# Nanobody mutations at the interface with a zinc-ribbon protein

The target is a zinc-ribbon domain-containing protein from Lachnospiraceae.

Target sequence: MAEINDALGAKEYLTEMRKKFDKTMAPEMKAAMKEAINALDLQISQSPDITGDGYAPGTDQIVYDTWHCPNCGCSYEYPDDTHDFCPACGQAIRWPQEDS

Starting nanobody, numbered sequentially along the chain: EVQLVESGGGLVQPGGSLRLSCTASGMIDGFNIMGWYRQAPGNQRELAATINSRGTPHYADSVKGRFTISRDKNTVYLQMNSLKPEDTAVYYCHLVIIFRSGRELDYWGQGTQVTVSS

Predicted starting complex, target first:
């Protein structure tokens, strides 16, 4: 692709450059690029894990009341305490859009 | 519109095995959970097993260790081993799509009979 304009594109470019110049790159530069790649990885959104362990009164349906960061596992109230980024680790969270 | 197509039920002897499958046709967007509920005559429908779109399974205590749920994209499988007469029920495939707002969309299959009898 000709233009880098998002975290995924930047991560892919830096990953390729790190591989391409692995034998000639200073160790400090390799470490810096690894940390930069890790930071970009957090910006690439991931779906939450949504759980529940109880049933709605008088039903056989699980009540989903908790979501978990897919990166660090921290738990939050669902749906009242949802975030675009995990408050603990910074992982971007992909929330699907609905029609309404 | 999503439709669930189930297969794999039947009659087996105690200690036998069956494998159920269910395929969701149509577009599924978002975090979702697929699995099976079961209903024996005269009883309320109860959870048997689920697996979410991230691959995390959940089992009712009554089937843990005997049933294994797995998933390949929109197809979910329930391997039922060491079947007991108490497992006799209609098994319904279930899909729930969960949105950020807390809204859920539920879909149910038509059910497949599993009968465990000597």
């Amino acid at each position: 692709m000709a233009e880098i304009n998002d975290a995924l594109g930047a991560k892919e470019y830096l990953t390729e450059m790190r591989k391409k110049f692995d034998k000639t790159m200073a160790p400090e530069m390799k470490a810096a690029m690894k940390e930069a790649i890790n930071a970009l990885d957090l910006q690439i959104s991931q779906s939450p894990d949504i759980t529940g362990d109880g049933y709605a009164p008088g039903t056989d349906q699980i009540v989903y009341d908790t979501w978990h960061c897919p990166n660090c596992g921290c738990s939050y109230e669902y749906p009242d305490d949802t975030h675009d980024f995990c408050p603990a680790c910074g992982q971007a969270i992909r929330w699907p859009q609905e029609d309404s | 519109e999503v439709q669930l197509v189930e297969s794999g039920g039947g009659l087996v002897q105690p200690g036998g095995s069956l494998r159920l499958s269910c395929t969701a046709s149509g577009m599924i967007d978002g975090f979702n959970i697929m699995g099976w509920y079961r209903q024996a005559p005269g009883n309320q429908r109860e959870l048997a097993a689920t697996i979410n779109s991230r691959g995390t399974p959940h089992y009712a205590d009554s089937v843990k260790g005997r049933f294994t749920i797995s998933r390949d994209k929109n197809t979910v499988y329930l391997q039922m081993n060491s079947l007991k007469p108490e497992d006799t029920a209609v098994y319904y495939c279930h899909l729930v799509i969960i949105f950020r707002s807390g809204r859920e969309l539920d879909y149910w299959g038509q059910g497949t009979q599993v009968t465990v009898s000597s």

All structures and binding outcomes described here come from computation, and none has been measured.

## Aromatic and charged residues of CDR3 and CDR1

The first step, Phe99→Tyr in the binder's CDR3, leaves the prediction essentially unchanged. Both residues form a backbone hydrogen bond to target Tyr78 and rest against target Gln97 and Glu98. Tyrosine also reaches target Pro96, while binder Tyr37 loses contact with target Asp60. The starting nanobody remains the parent sequence, against which the next mutation is compared.

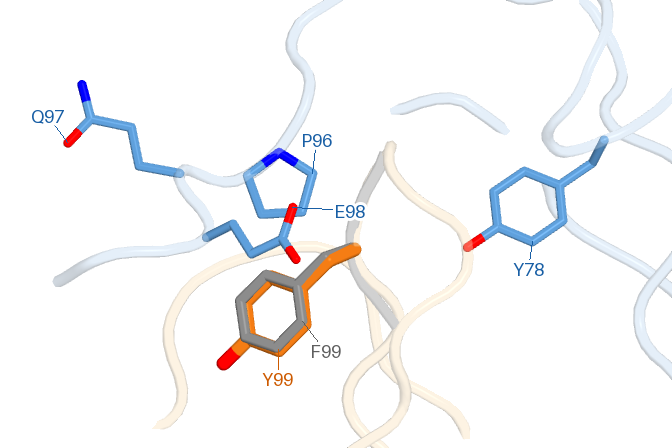
Phe99→Tyr beside target Tyr78, Pro96, Gln97 and Glu98, with the old side chain gray, the new one orange and target residues blue. In every panel, a dashed line is a polar contact in that particular model; the text follows the consensus of the predictions, so the two can differ.

In CDR1, Phe31→Asn comes out level with the parent sequence and is not kept. Phenylalanine covers target Pro48, Asp49 and Ile50. Asparagine exchanges the Asp49 contact for target Pro96 and hydrogen-bonds to the backbone of target Arg94. Together with new contacts elsewhere, including a hydrogen bond from binder Asp106 to target Gln61, this may offset the missing ring.

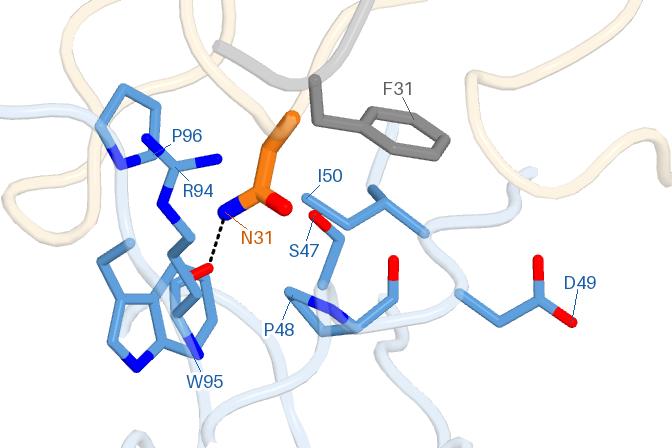
Phe31→Asn with target Pro48, Asp49, Ile50, Arg94 and Pro96.

Glu104→Leu, in CDR3, makes no appreciable difference to predicted stability and is set aside. Glutamate only grazes target Tyr64, whereas leucine lies against it. A nonpolar side chain generally suits an aromatic neighbor, but the added contact brings no evident benefit here.

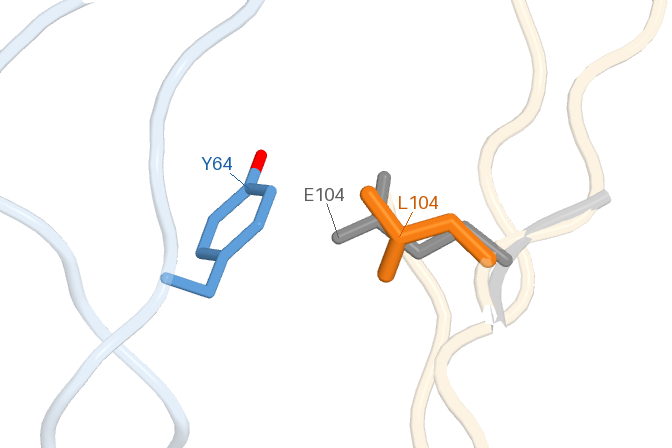
Glu104→Leu next to target Tyr64.

With Glu104→Ile, the prediction is again level, so glutamate stays. Isoleucine also settles against target Tyr64, while the hydrogen bond between binder Asn52 and target Asp49 disappears. Taken together, these steps suggest that hydrophobic contact from position 104 adds little.

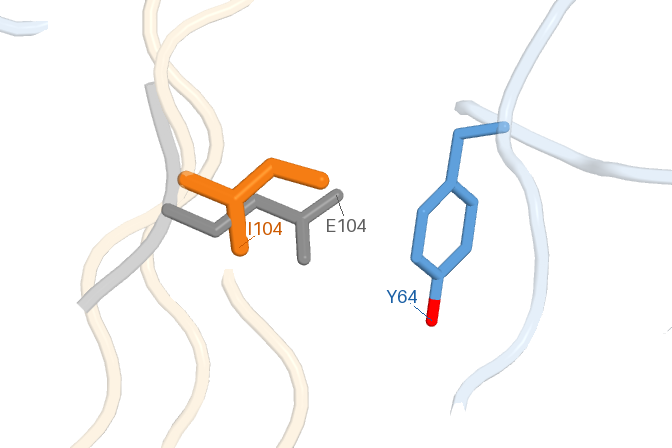
Glu104→Ile next to target Tyr64.

The neighboring CDR3 mutation Arg103→Lys is neutral in the prediction and is not adopted. Arginine forms a salt bridge with target Glu98, which lysine contacts without pairing charges. A new hydrogen bond from binder Thr56 to target Asp49 may compensate, or the bridge may simply contribute little.

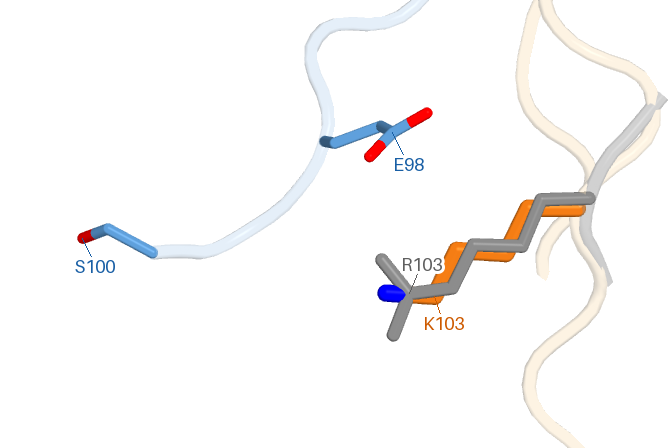
Arg103→Lys with target Glu98 and Ser100.

## Polar positions in CDR2 and CDR1

Asn52→Ser, in CDR2, is predicted to stabilize the complex and joins the parent sequence. Serine preserves the hydrogen bond that asparagine makes to target Asp49. In addition, binder Thr56 now bonds to that aspartate, and binder framework residue Leu47 meets target Ile62. The shorter donor plausibly lets the loop sit more snugly around the carboxylate.

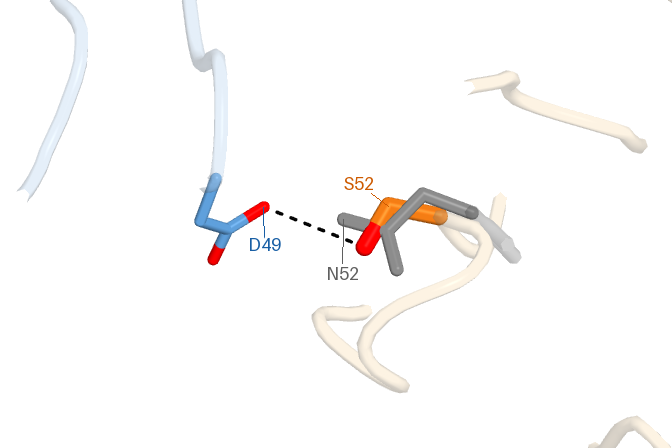
Asn52→Ser beside target Asp49.

Asp29→Glu, in CDR1, comes out neither ahead nor behind, and aspartate is retained. Aspartate forms a salt bridge with target Arg94, whereas the longer glutamate finds no lasting partner on the target. The bridge therefore appears dispensable.

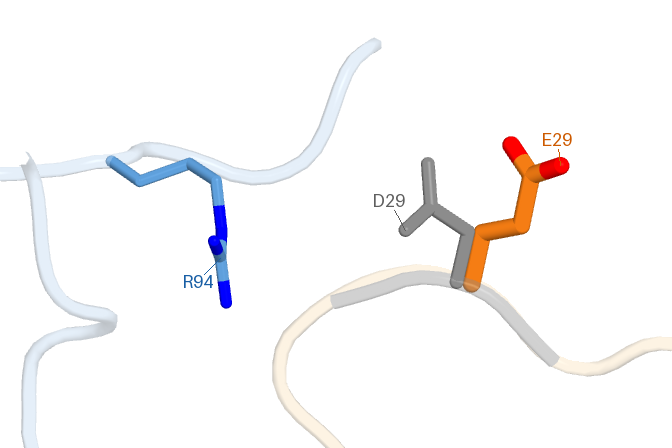
Asp29→Glu near target Arg94.

The CDR2 step Thr56→Asn comes out behind in the prediction and is discarded. Either residue hydrogen-bonds to target Asp49, but with asparagine present, binder Ser52 no longer does. Binder Leu47 also parts from target Tyr55, and binder Phe99 from target Pro96. The longer amide may secure its own bond at the expense of the surrounding fit.

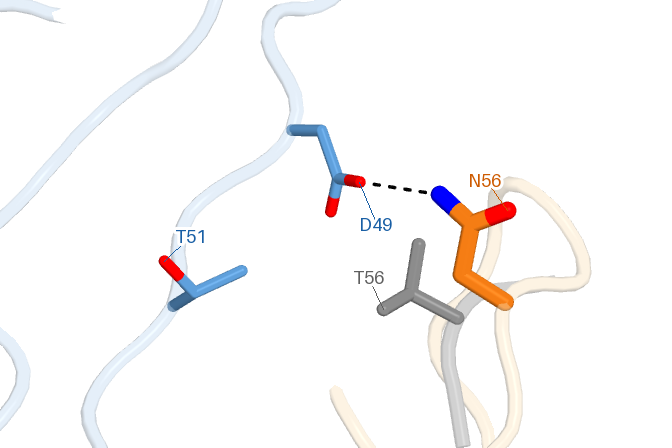
Thr56→Asn with target Asp49 and Thr51.

## Central CDR3 and the CDR1 loop

Ile98→Leu, in CDR3, comes out ahead in the prediction and is carried forward. Isoleucine touches target Ile50, Tyr64 and Tyr78, while leucine keeps only Ile50 and Tyr64. Binder Gly102 loses its backbone hydrogen bond to target Tyr78, but binder His58 gains contact with target Ile62, and binder Arg100 with target His83. Because the isomers are equal in size, the likely cause is shape: moving the branch away from the backbone may help the wider interface settle.

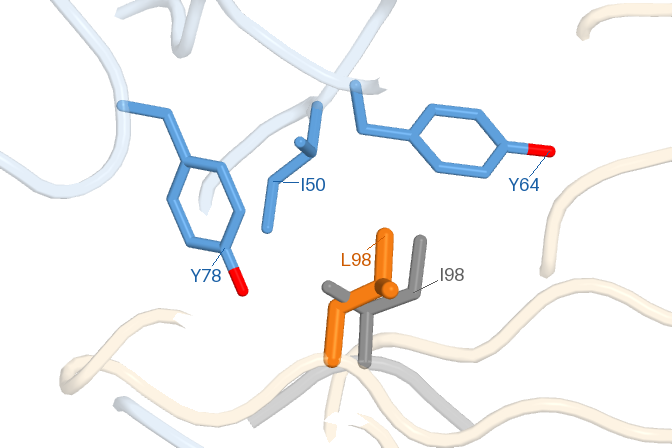
Ile98→Leu among target Ile50, Tyr64 and Tyr78.

In CDR1, Asp29→Trp is predicted to destabilize the complex severely and is rejected. The variant cannot be placed on the target with confidence, so its contacts are unknown. Losing the salt bridge to target Arg94 is an unlikely explanation, since glutamate loses it without penalty. The bulky indole may be hard to accommodate.

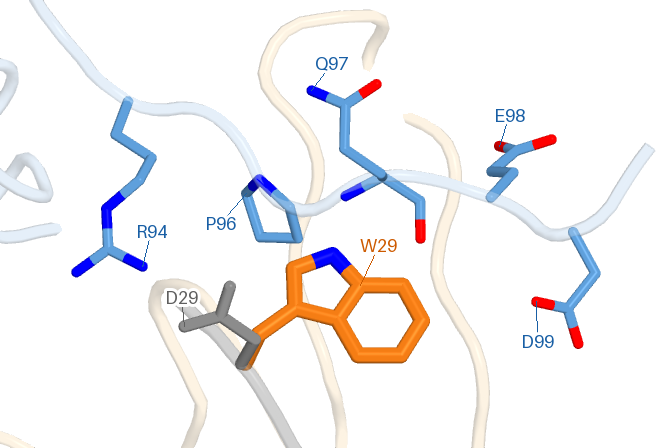
Asp29→Trp laid onto the pose of the parent sequence, with target Arg94 and Pro96 through Asp99.

Ser101→Pro, in CDR3, falls behind in the prediction, so serine stays. Both residues merely brush target Pro79 and Glu98. The adjacent binder Arg100, however, loses its hydrogen bonds to target Thr82 and its contact with target His83. Proline restricts the backbone and probably displaces this arginine. Gains elsewhere, including a salt bridge from binder Arg45 to target Asp60, do not make up the difference.

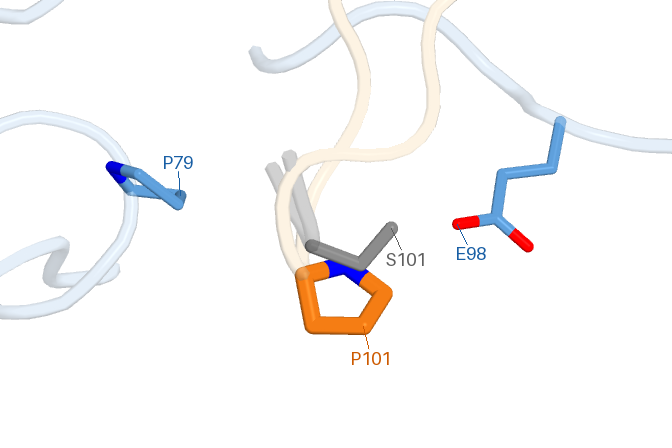
Ser101→Pro with target Pro79 and Glu98.

Predicted stability holds steady with the CDR1 mutation Phe31→Val, which is not kept. Valine maintains contact with target Pro48 and Ile50 and trades target Asp49 for Pro96. As with asparagine, a smaller side chain seems sufficient at this position.

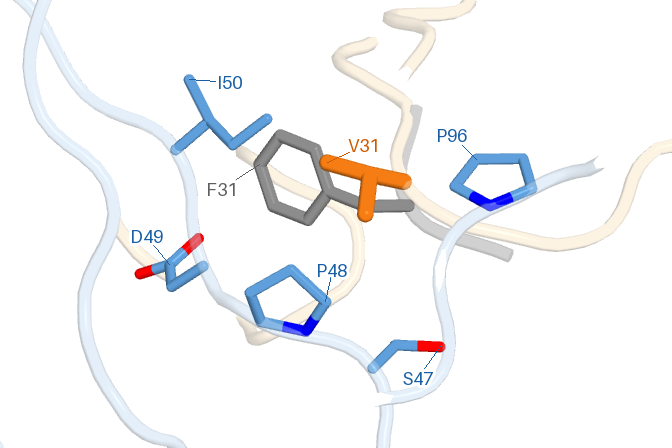
Phe31→Val with target Ser47 through Ile50 and Pro96.

Gly102→Tyr, in CDR3, is predicted to destabilize the complex and is dropped. Glycine hardly reaches target Tyr78 and Pro79, whereas tyrosine rests against Pro79. This added contact does not explain the outcome. One possibility is that the loop needs a backbone conformation that glycine adopts more easily.

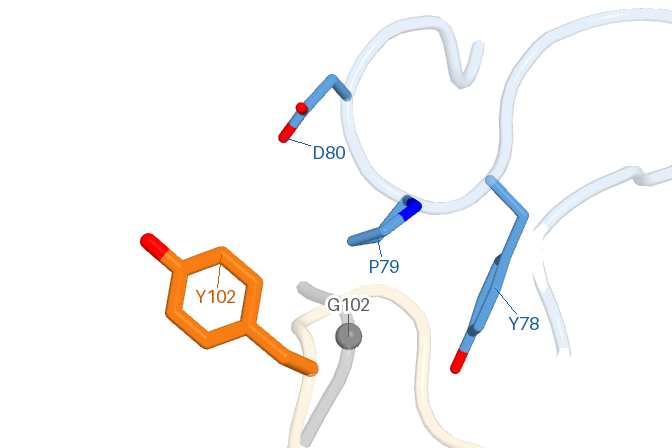
Gly102→Tyr beside target Tyr78, Pro79 and Asp80.

Leu98→Trp comes out far behind in the prediction, and the parent sequence keeps leucine. Tryptophan still touches target Ile50 and Tyr64 and extends to target Tyr78, the same partners that isoleucine has. The identity of the partners thus cannot account for the large penalty. The site probably has limited room, suiting leucine better than isoleucine and much better than a rigid indole.

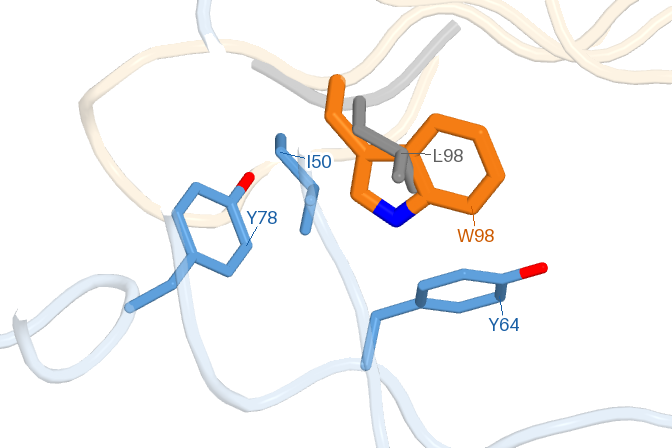
Leu98→Trp among target Ile50, Tyr64 and Tyr78.

## CDR2 and the flank of CDR3

Arg54→Leu, in CDR2, has little effect on the prediction and is not adopted. Arginine hydrogen-bonds to the backbone of target Ser47 and lies along target Pro48 and Asp49. Leucine gives up the bond and rests on Ser47 and Asp49. Elsewhere, binder Arg45 pairs with target Asp60, and binder His58 shifts from target Ile62 to Asp53. A positive charge at position 54 appears unnecessary.

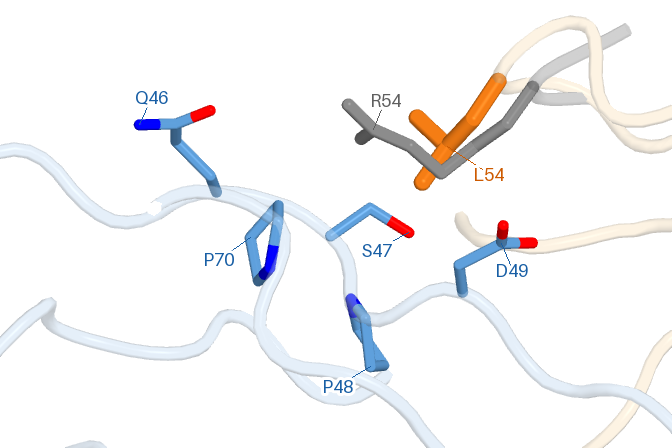
Arg54→Leu with target Gln46 through Asp49 and Pro70.

Arg54→Tyr is predicted to stabilize the complex and enters the parent sequence. Tyrosine lies against target Ser47 and Asp49, as leucine does, and also hydrogen-bonds to the Ser47 backbone, as arginine does. Its advantage may come from combining a flat packing surface with a hydroxyl donor.

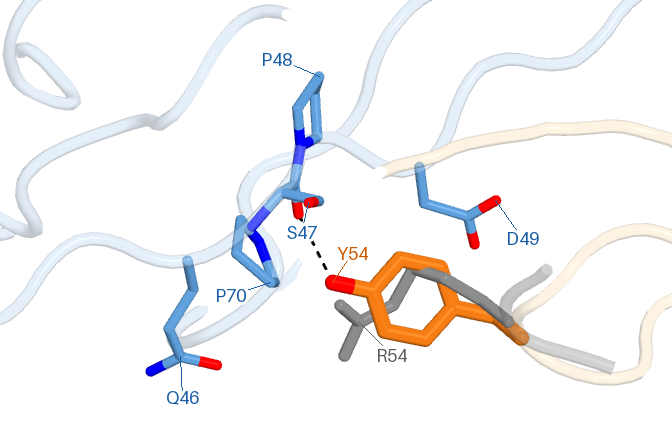
Arg54→Tyr with target Gln46 through Asp49 and Pro70.

In CDR3, Arg103→His comes out even with the new parent sequence and is set aside. A hydrogen bond to target Glu98 replaces the salt bridge, suggesting that a polar contact serves about as well as a charge pair.

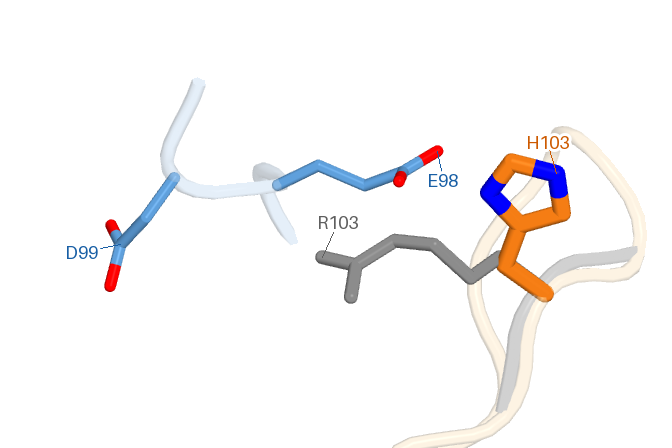
Arg103→His near target Glu98 and Asp99.

The CDR2 mutation His58→Ile leaves predicted stability about where it is, and histidine stays. Histidine hydrogen-bonds to target Tyr55 and leans on target Ile62, while isoleucine only skims target Gly52 and Ile62. The contacts do not explain why this loss is tolerated.

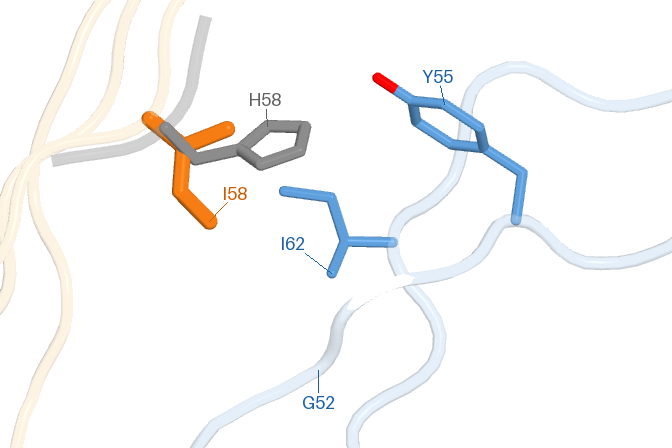
His58→Ile with target Gly52, Tyr55 and Ile62.

Arg103→Asn, in CDR3, produces no clear shift in the prediction and is not kept. In place of the salt bridge, asparagine touches target Glu98 and hydrogen-bonds to it. This agrees with the lysine and histidine steps: charge pairing at this position seems optional.

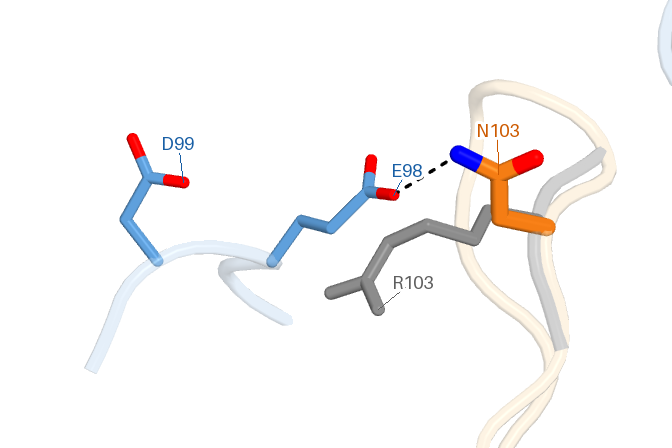
Arg103→Asn near target Glu98 and Asp99.

## The interface as a whole

The best design carries Asn52→Ser + Arg54→Tyr + Ile98→Leu. It comes out far ahead of the starting nanobody in the prediction, and its interface is modelled with moderate confidence.

Final sequence: EVQLVESGGGLVQPGGSLRLSCTASGMIDGFNIMGWYRQAPGNQRELAATISSYGTPHYADSVKGRFTISRDKNTVYLQMNSLKPEDTAVYYCHLVILFRSGRELDYWGQGTQVTVSS

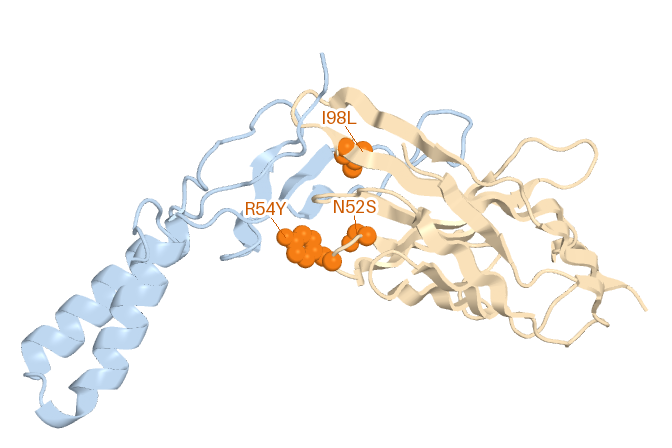
The whole final complex, with the target pale blue, the binder pale orange and the side chains that differ from the start as orange spheres.

In the binder's CDR2, the predictions favor small hydroxyl side chains near target Asp49: serine at position 52 and threonine at 56, each in preference to asparagine. At position 54 they favor tyrosine, which both packs and donates a hydrogen bond at target Ser47.

In CDR3, they favor leucine at position 98 against target Ile50 and Tyr64. Phenylalanine or tyrosine serves at 99, whose backbone bonds to target Tyr78. Binder Arg100 engages target Thr82, His83, Asp84 and Trp95 and looks like an anchor, although no step mutates it directly.

Binder positions 31, 58, 103 and 104 tolerate the substitutions tried without predicted gain. The changes to avoid are tryptophan at 29 or 98 above all, and also proline at 101, tyrosine at 102 and asparagine at 56. Overall, the predictions for this target favor well-fitted side chains and an undisturbed CDR3 backbone over added bulk.